Recognition of TsaE by a designed minibinder

The target was the tRNA threonylcarbamoyladenosine biosynthesis protein TsaE.

Target sequence: MLLGERLRPGDVVLLTGELGAGKTTFVRGVAQGTGSSAPVASPTFQLVRVYPGRVQLAHVDLYRIENTSELRELGLEELAEQGAVVVEWGDRLEVDGAARIEIDHLGGDRRLIRTTRDLDH

Starting binder sequence: SEPAMVIRLKSKNSYEIEFEAPSRPGADEAIELLGPFAYAWISGAEITDEDIDDLVRRIAEILEIEDEAEIERIRADFREIWRAARQ

Backbone model:
């Protein structure tokens, strides 16, 4: 059984790490768990891509966001009410209850994944 | 001689996983499997010992871990991450 089948709506995950460290691969794993076979790619220019499934997954990329007006227009609160939200480059967000996942290169084929959740769960 | 995967439970709300894969595709495959675990852990999902056993078996295949003592340590560590979070 894929652990991704256990996803629930209302969770926001802030995903950070170097380019090429595995952020989009992490999102692909989660999306597959929701039953999506759509190609997963960072929505850098589109800002938001939604993968339909048992639980909707909104994939958000803040790399190109330049001001707070643009951030507000994304409607992250509405997306979180509709399903799960994974935010790449989410250093700009202060979201109550958001979990954080950092994926780093340690040289060669070594990786470090650091996962932290909010205590109010 | 060095373990392929080291798991560090920092608190009931924080863990780290460090691993070395035999190749770049292997590292990617491992991350793809660890994503659903991280998300299930974050969401407070109901995870069984069988779910963890299956995850560990797949990780051991991808990372080419043959040492049964290392596999058992990894299994115990994943279970502890889960058990601690439910406190």
């Amino acid at each position: 059984m894929l652990l991704g089948e256990r996803l629930r709506p209302g969770d926001v995950v802030l995903l950070t790490g170097e380019l090429g460290a595995g952020k989009t691969t992490f999102v692909r794993g989660v999306a597959q768990g929701t039953g999506s076979s759509a190609p997963v790619a960072s929505p850098t220019f589109q800002l938001v891509r939604v993968y339909p499934g048992r639980v909707q997954l909104a994939h958000v990329d803040l790399y190109r966001i330049e001001n707070t007006s643009e951030l507000r227009e994304l409607g992250l609160e509405e997306l979180a009410e509709q399903g799960a939200v994974v935010v790449e480059w989410g250093d700009r967000l202060e979201v109550d209850g958001a979990a954080r996942i950092e994926i780093d290169h340690l040289g060669g084929d070594r990786r470090l994944i650091r996962t932290t959740r909010d205590l109010d769960h | 001689s060095e373990p392929a995967m080291v798991i560090r439970l920092k608190s009931k709300n924080s863990y780290e996983i460090e691993f070395e894969a035999p190749s770049r595709p292997g590292a990617d495959e491992a991350i793809e499997l660890l994503g659903p675990f991280a998300y299930a852990w974050i969401s407070g999902a109901e995870i069984t010992d069988e779910d963890i056993d299956d995850l560990v078996r797949r990780i051991a295949e991808i990372l080419e871990i043959e040492d049964e003592a290392e596999i058992e340590r990894i299994r115990a560590d994943f279970r502890e991450i889960w058990r601690a979070a439910r406190q």

Every structure and binding effect described here was computed, not measured.

The first variant combined the binder mutations E20T, G35S and L55F, and was predicted to bind about as strongly as the starting design. In the binder's first helix, S35 hydrogen-bonded to the backbone of target F26 and V30, which glycine had only grazed, while F55 in the second helix reached target L3. On the binder's second strand, T20 gave up a salt bridge to target R110. Gains and losses may have cancelled, and the starting sequence remained the working design.

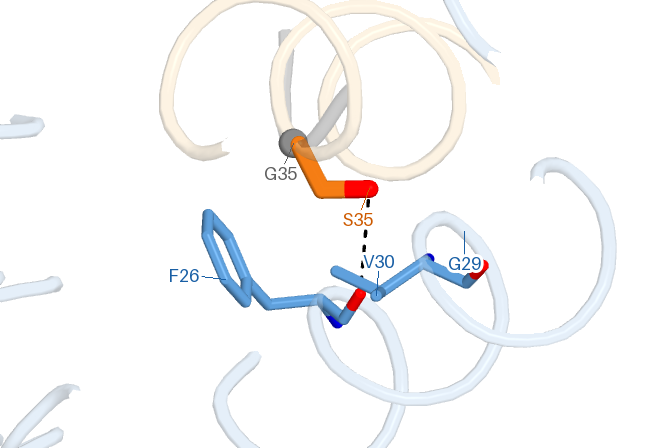
G35S beside target F26, G29 and V30, with the old side chain in gray, the new one in orange and target residues in blue. Throughout, dashed lines are the polar contacts of just the one model drawn; some don't hold up in repeat predictions, and the text doesn't count them.

The modeled complex suggested that R24S, in the first helix, left binding essentially unchanged. Serine removed a positive charge close to target R111 and hydrogen-bonded to target D109, but lost the arginine's bond to the backbone of target G20, perhaps offsetting any relief from repulsion.

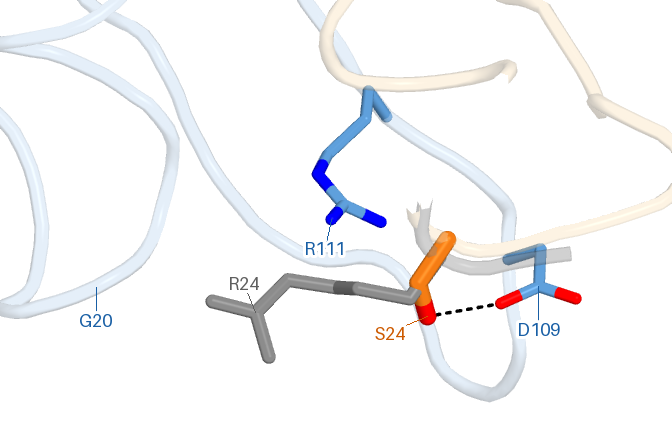
R24S with target G20, D109 and R111.

With E32R, the predicted complex appeared about as stable as that of the working design. This helix residue shifted its packing from target R28 to T25 and kept a hydrogen bond to target Q32, whose amide can partner either charge.

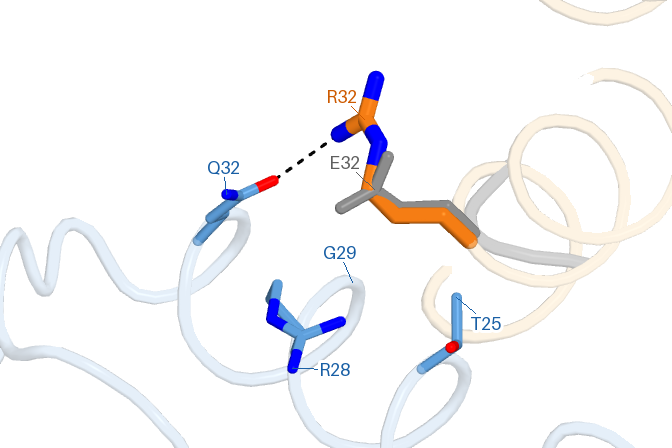
E32R with target T25, R28, G29 and Q32.

G35A gave a binder expected to hold about as strongly as the working design. The added methyl group rested against F26 and G29 in the target helix, so there seemed to be room for a small side chain, though filling it brought no evident benefit.

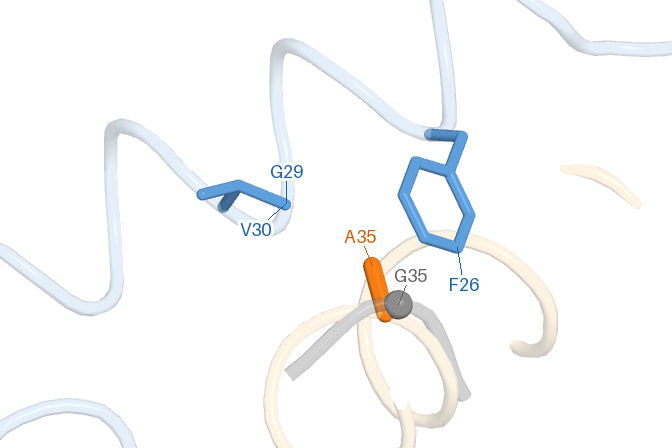
G35A with target F26, G29 and V30.

Modeling indicated that E18F, S43K and E46W together made little difference to binding. On the strand, F18 exchanged a salt bridge with target R110 for nonpolar contact with target L112. At the helix end, K43 formed a salt bridge with target D11 but approached the positive target R8. Loop residue 46 still bonded to target R6 through its backbone, which requires no particular side chain.

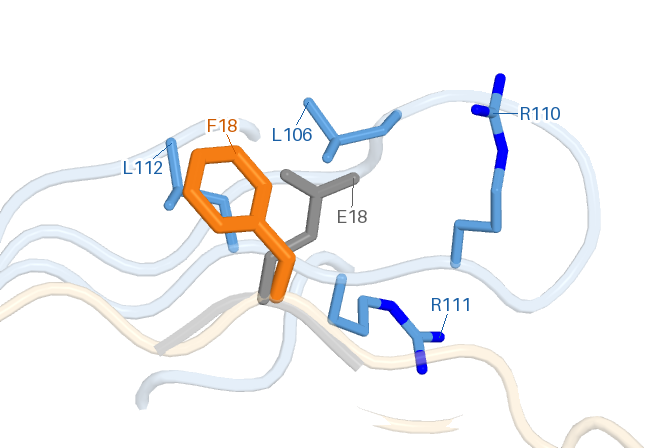
E18F with target L106, R110 and L112.

Carrying E18R alone, the computed complex looked about as stable as the working design's. Arginine lay against target L106 and L112, as phenylalanine had, suggesting that the salt bridge to target R110 was dispensable when a large side chain supplied packing.

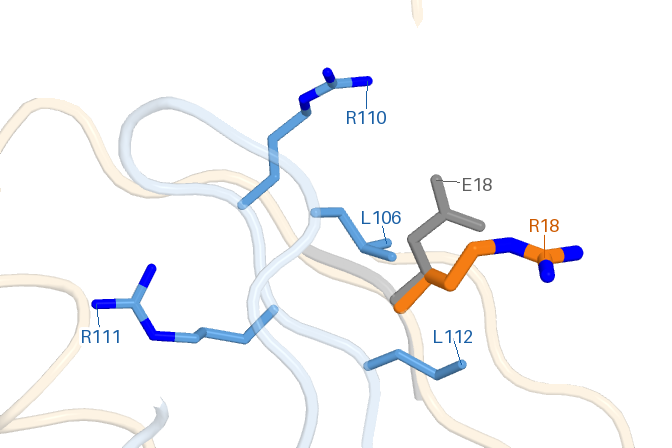
E18R with target L106, R110 and L112.

A variant with A27F, D28L and A38S, all in the first helix, was predicted to roughly match the working design. F27 extended to target D109, L28 settled against target T25, and S38 met target F26 as alanine had. The added packing may have been balanced by the loss of hydrogen bonds from the backbone of binder A21 and R24 to target D109.

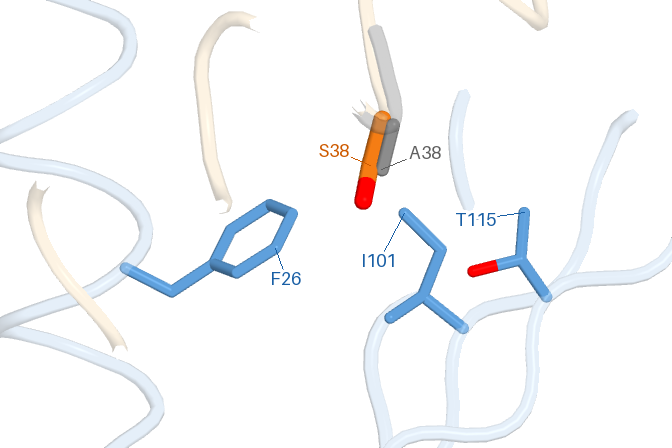
A38S with target F26, I101 and T115.

The model suggested that N13D, Y15F and I47L did not appreciably alter binding. In a binder loop, D13 turned a hydrogen bond with target R117 into a salt bridge, and in another, L47 touched target R6 as well as L3. F15 lost the hydroxyl bond to target T115. Positions 13 and 15 both kept their backbone pairing with the target strand, which probably mattered more.

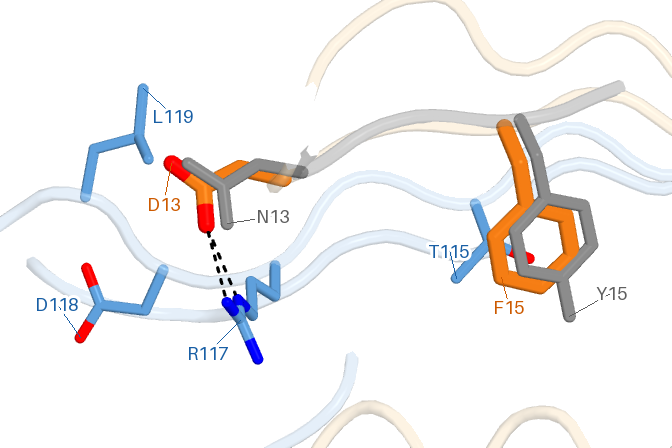
N13D and Y15F with target T115, R117 and L119.

With F19N, the predicted complex appeared far less stable than the working design's. Binder F19 had paired with the backbone of target R111 and laid its ring against that residue. The variant could not be placed reliably on the target, so its contacts were unknown. Asparagine, small, polar and less suited to strands, may have undermined both roles.

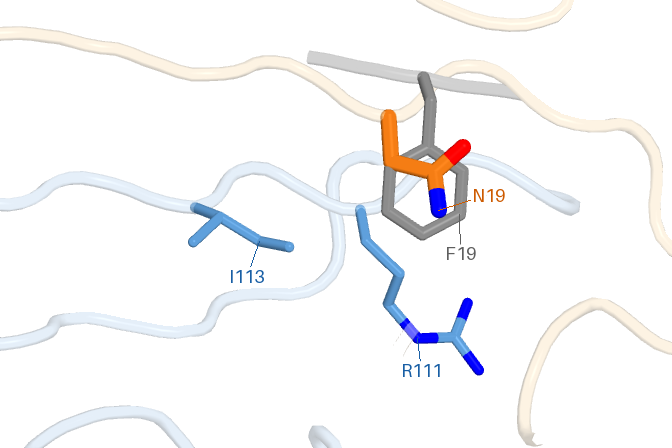
F19N with target R111 and I113.

Y15F was evaluated alone, and its computed binding was about as strong as the working design's. The ring still rested on target T115 and the backbone pairing persisted, so the tyrosine hydroxyl seemed to contribute little.

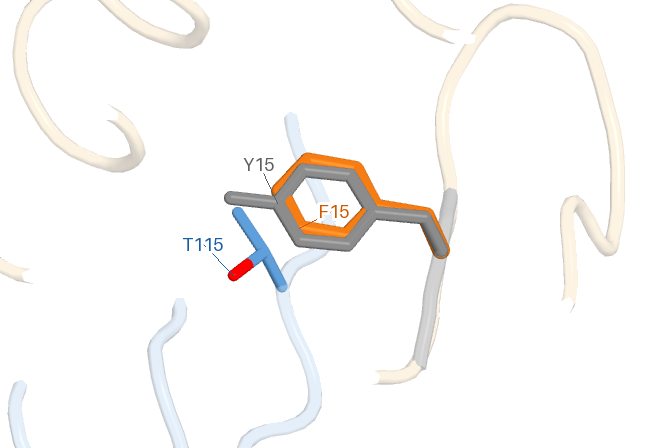
Y15F with target T115.

The modeled complex suggested that the loop mutations A21R, G44W and I47W greatly loosened binding. R21 lost alanine's backbone pairing with target D109, and W44 found no lasting partner. W47 contacted target L2 and R6 in place of L3, and binder F37 also left that leucine. The bulkier residues may have disturbed the fit, but none could be blamed individually.

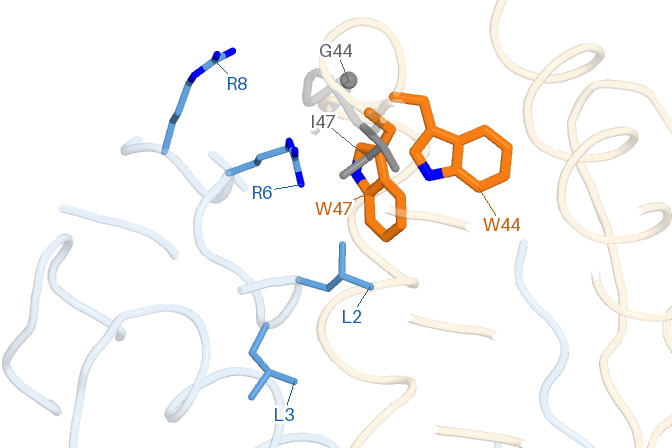
I47W and G44W with target L2, L3, R6 and R8.

Carrying K12R, I17P and A38L, the complex was computed to be far less stable, and no dependable binding geometry emerged. Binder I17 had paired with the backbone of target I113, and proline, lacking an amide hydrogen, could have broken that pairing. Leucine might also have crowded target F26, where A38 had fitted. Binder K12 had been peripheral, although the three effects were not separated.

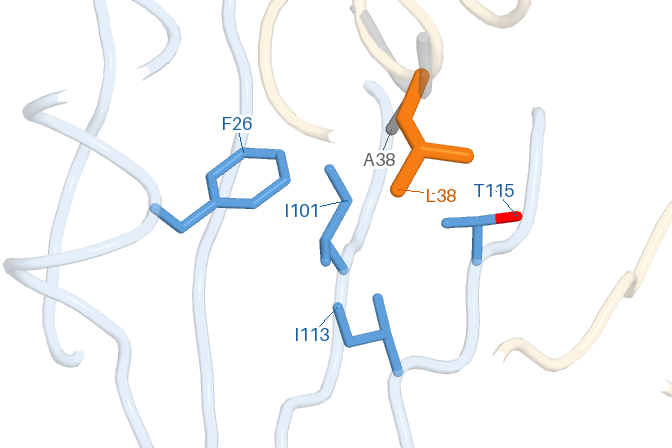
A38L with target F26, I101, I113 and T115.

A variant with A27V, G35S and Y39M was predicted to bind more strongly than the working design, and replaced it. M39 lost tyrosine's hydrogen bond to the backbone of target D11, but stayed against target L7, V13, V30 and V86 and added F26. A flexible, nonpolar chain plausibly suited this hydrophobic patch. S35 again bonded to the backbone of target F26 and V30, and V27 touched target D109 as well as R111. No mutation was isolated, and G35S had earlier been part of a neutral variant, so the gain belonged to the set.

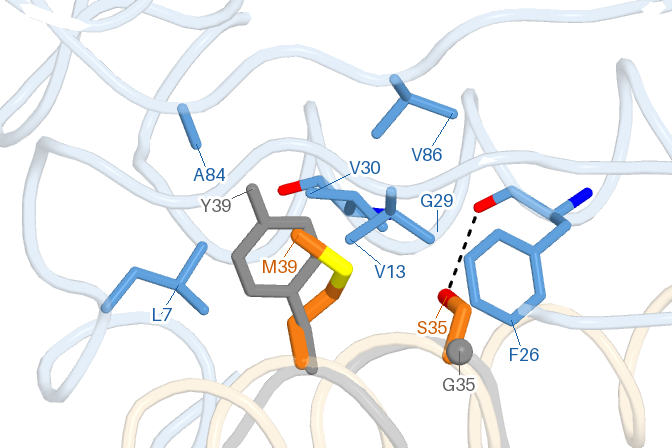
Y39M and G35S with target L7, V13, F26, V30 and V86.

Modeling indicated that I17V, E18G and F37G sharply weakened binding relative to this new working design. V17 kept the backbone pairing with target I113, but G18 lost the contacts with target L106 and R110, and G37 scarcely reached target L3. Since large replacements at position 18 had been tolerated, lost packing and glycine's flexibility in strand and helix were likelier causes than lost charge.

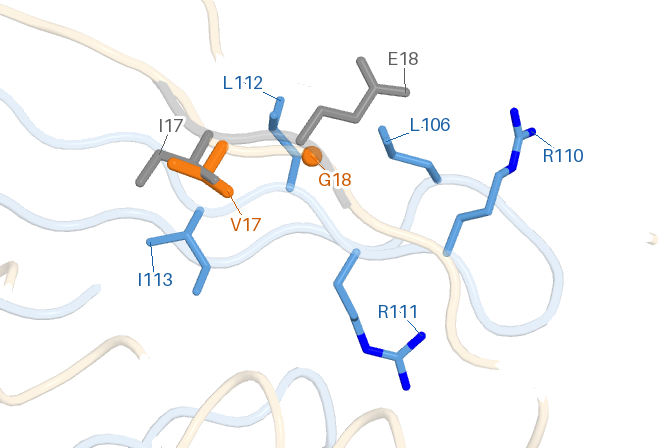
E18G and I17V with target L106, R110 and I113.

With Y15F, E32Q and D51E, the predicted complex appeared about as stable as the working design's. Q32 gave up a salt bridge to target R28 but still lay along the target helix, E51 kept the salt bridge to target R6 while leaving L3, and F15 remained on target T115. These conservative mutations were not carried forward.

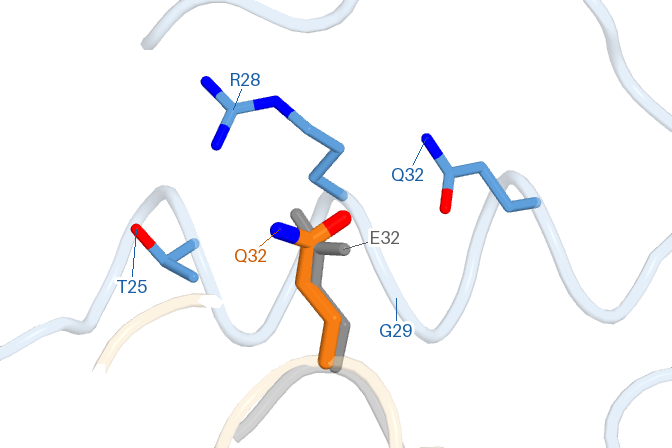
E32Q with target T25, R28, G29 and Q32.

F19E gave a binder expected to bind far more weakly, with no trustworthy placement on the target. Although glutamate could in principle pair with target R111, it fared poorly, as asparagine had. Both results pointed to a need for the nonpolar ring, whether for contact or for the binder's own fold.

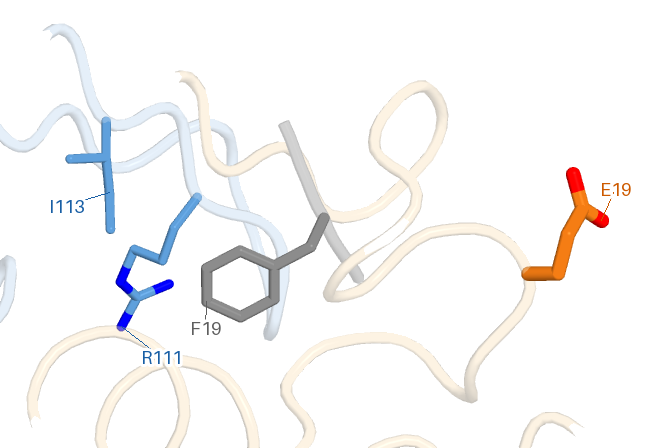
F19E laid onto the earlier design's pose, with target R111 and I113.

The model suggested that S23K, M39Y and W41L loosened binding greatly. The restored tyrosine hydrogen-bonded to target D11 but lacked methionine's contacts with target F26, V30 and V86. Helix residue W41 had covered target T115 and R117, whereas the smaller leucine made no persistent contact. K23, like serine, only brushed target D109. Either loss of packing, or both, could have accounted for the decline.

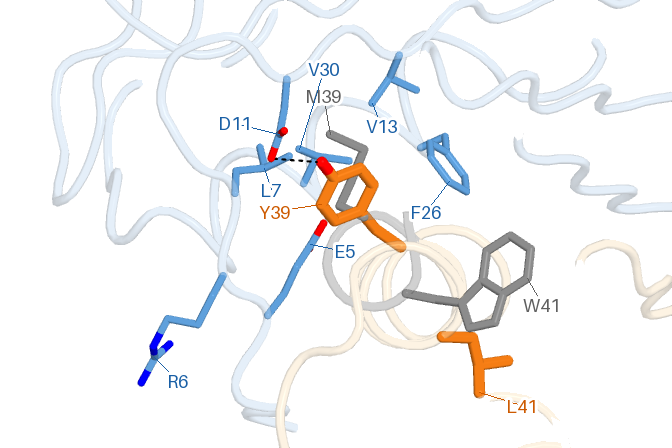
M39Y and W41L with target L7, D11, V13, F26 and V30.

Carrying P36K, the computed complex appeared more stable, and this variant became the working design. Proline had rested on target L3, whereas lysine lay along target G29, Q32 and G33 and hydrogen-bonded to Q32. The two glycines presumably left an open surface for its long chain. Removing a proline from within the binder's first helix may also have helped.

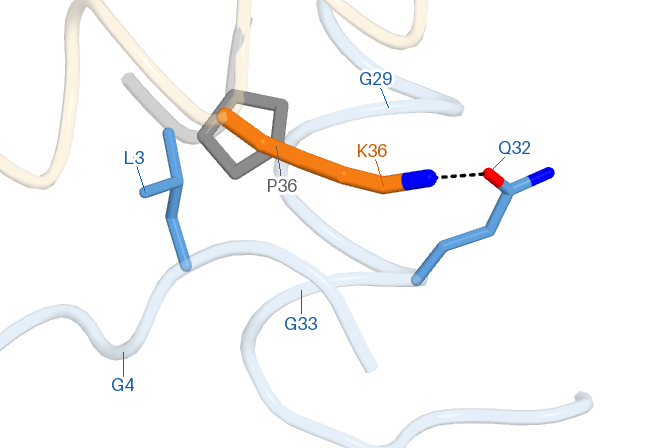
P36K with target L3, G29, Q32 and G33.

A variant with E16D, R24Y and K36F was predicted to bind far more weakly than that working design. The shorter D16 lost the salt bridge to target R114, and Y24 made only glancing contact. F36 still met target G29 and Q32 but could not supply lysine's hydrogen bond, and binder S35 lost its bonds to the target backbone. The ring may have shifted the helices, though its effect was not separable from the others.

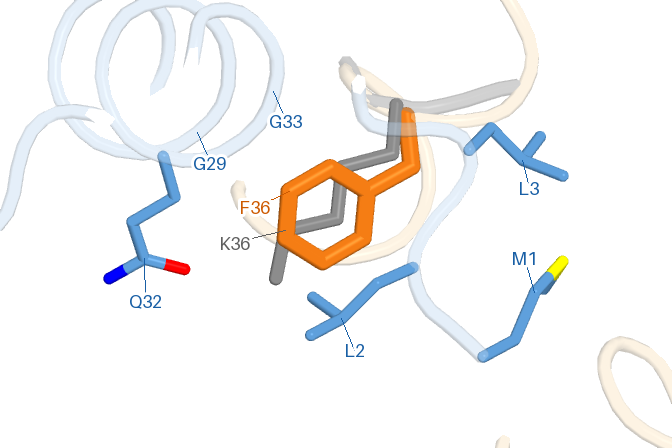
K36F with target L3, G29, Q32 and G33.

The best design overall carried A27V, G35S, P36K and Y39M. It had a confidently modeled interface and was predicted to bind far more strongly than the starting design.

Final binder sequence: SEPAMVIRLKSKNSYEIEFEAPSRPGVDEAIELLSKFAMAWISGAEITDEDIDDLVRRIAEILEIEDEAEIERIRADFREIWRAARQ

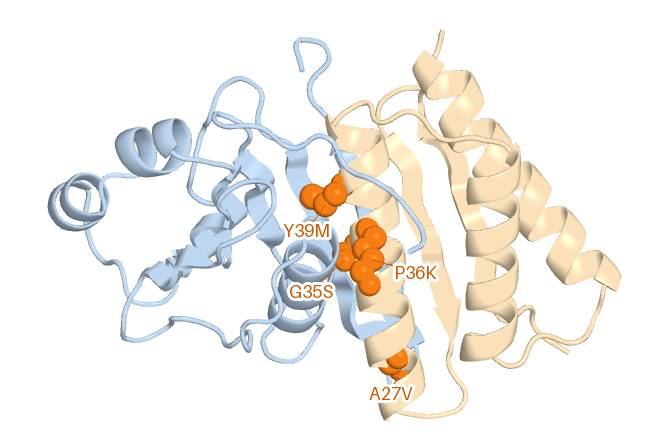
The whole final complex, with the target in pale blue, the binder in pale orange and side chains that differ from the start as orange spheres.

The predictions favored a binder that paired its backbone, at positions 13, 15, 17, 19 and 21, with the target segment from D109 to R117. Along this edge they favored phenylalanine at binder position 19, accepted either tyrosine or phenylalanine at 15, and tolerated large side chains of varied charge at 18. In the first helix, the preferred combination was valine at 27, a small hydrogen-bond donor at 35 and flexible, nonpolar methionine at 39 against target L7, V13, F26 and V30. Lysine at 36, reaching target Q32, was the only improvement traced to a single mutation. Binder F37 and I47 on target L3, and binder W41 on target T115 and R117, seemed worth preserving, although that evidence came from combined mutations.

Binder position 32 was permissive. The predictions most clearly disfavored polar replacements for binder F19. They also disfavored combinations that put proline or glycine in the pairing strand, loaded the loops with bulky residues, stripped packing from positions 39 and 41, or removed the polar contacts at 16 and 36.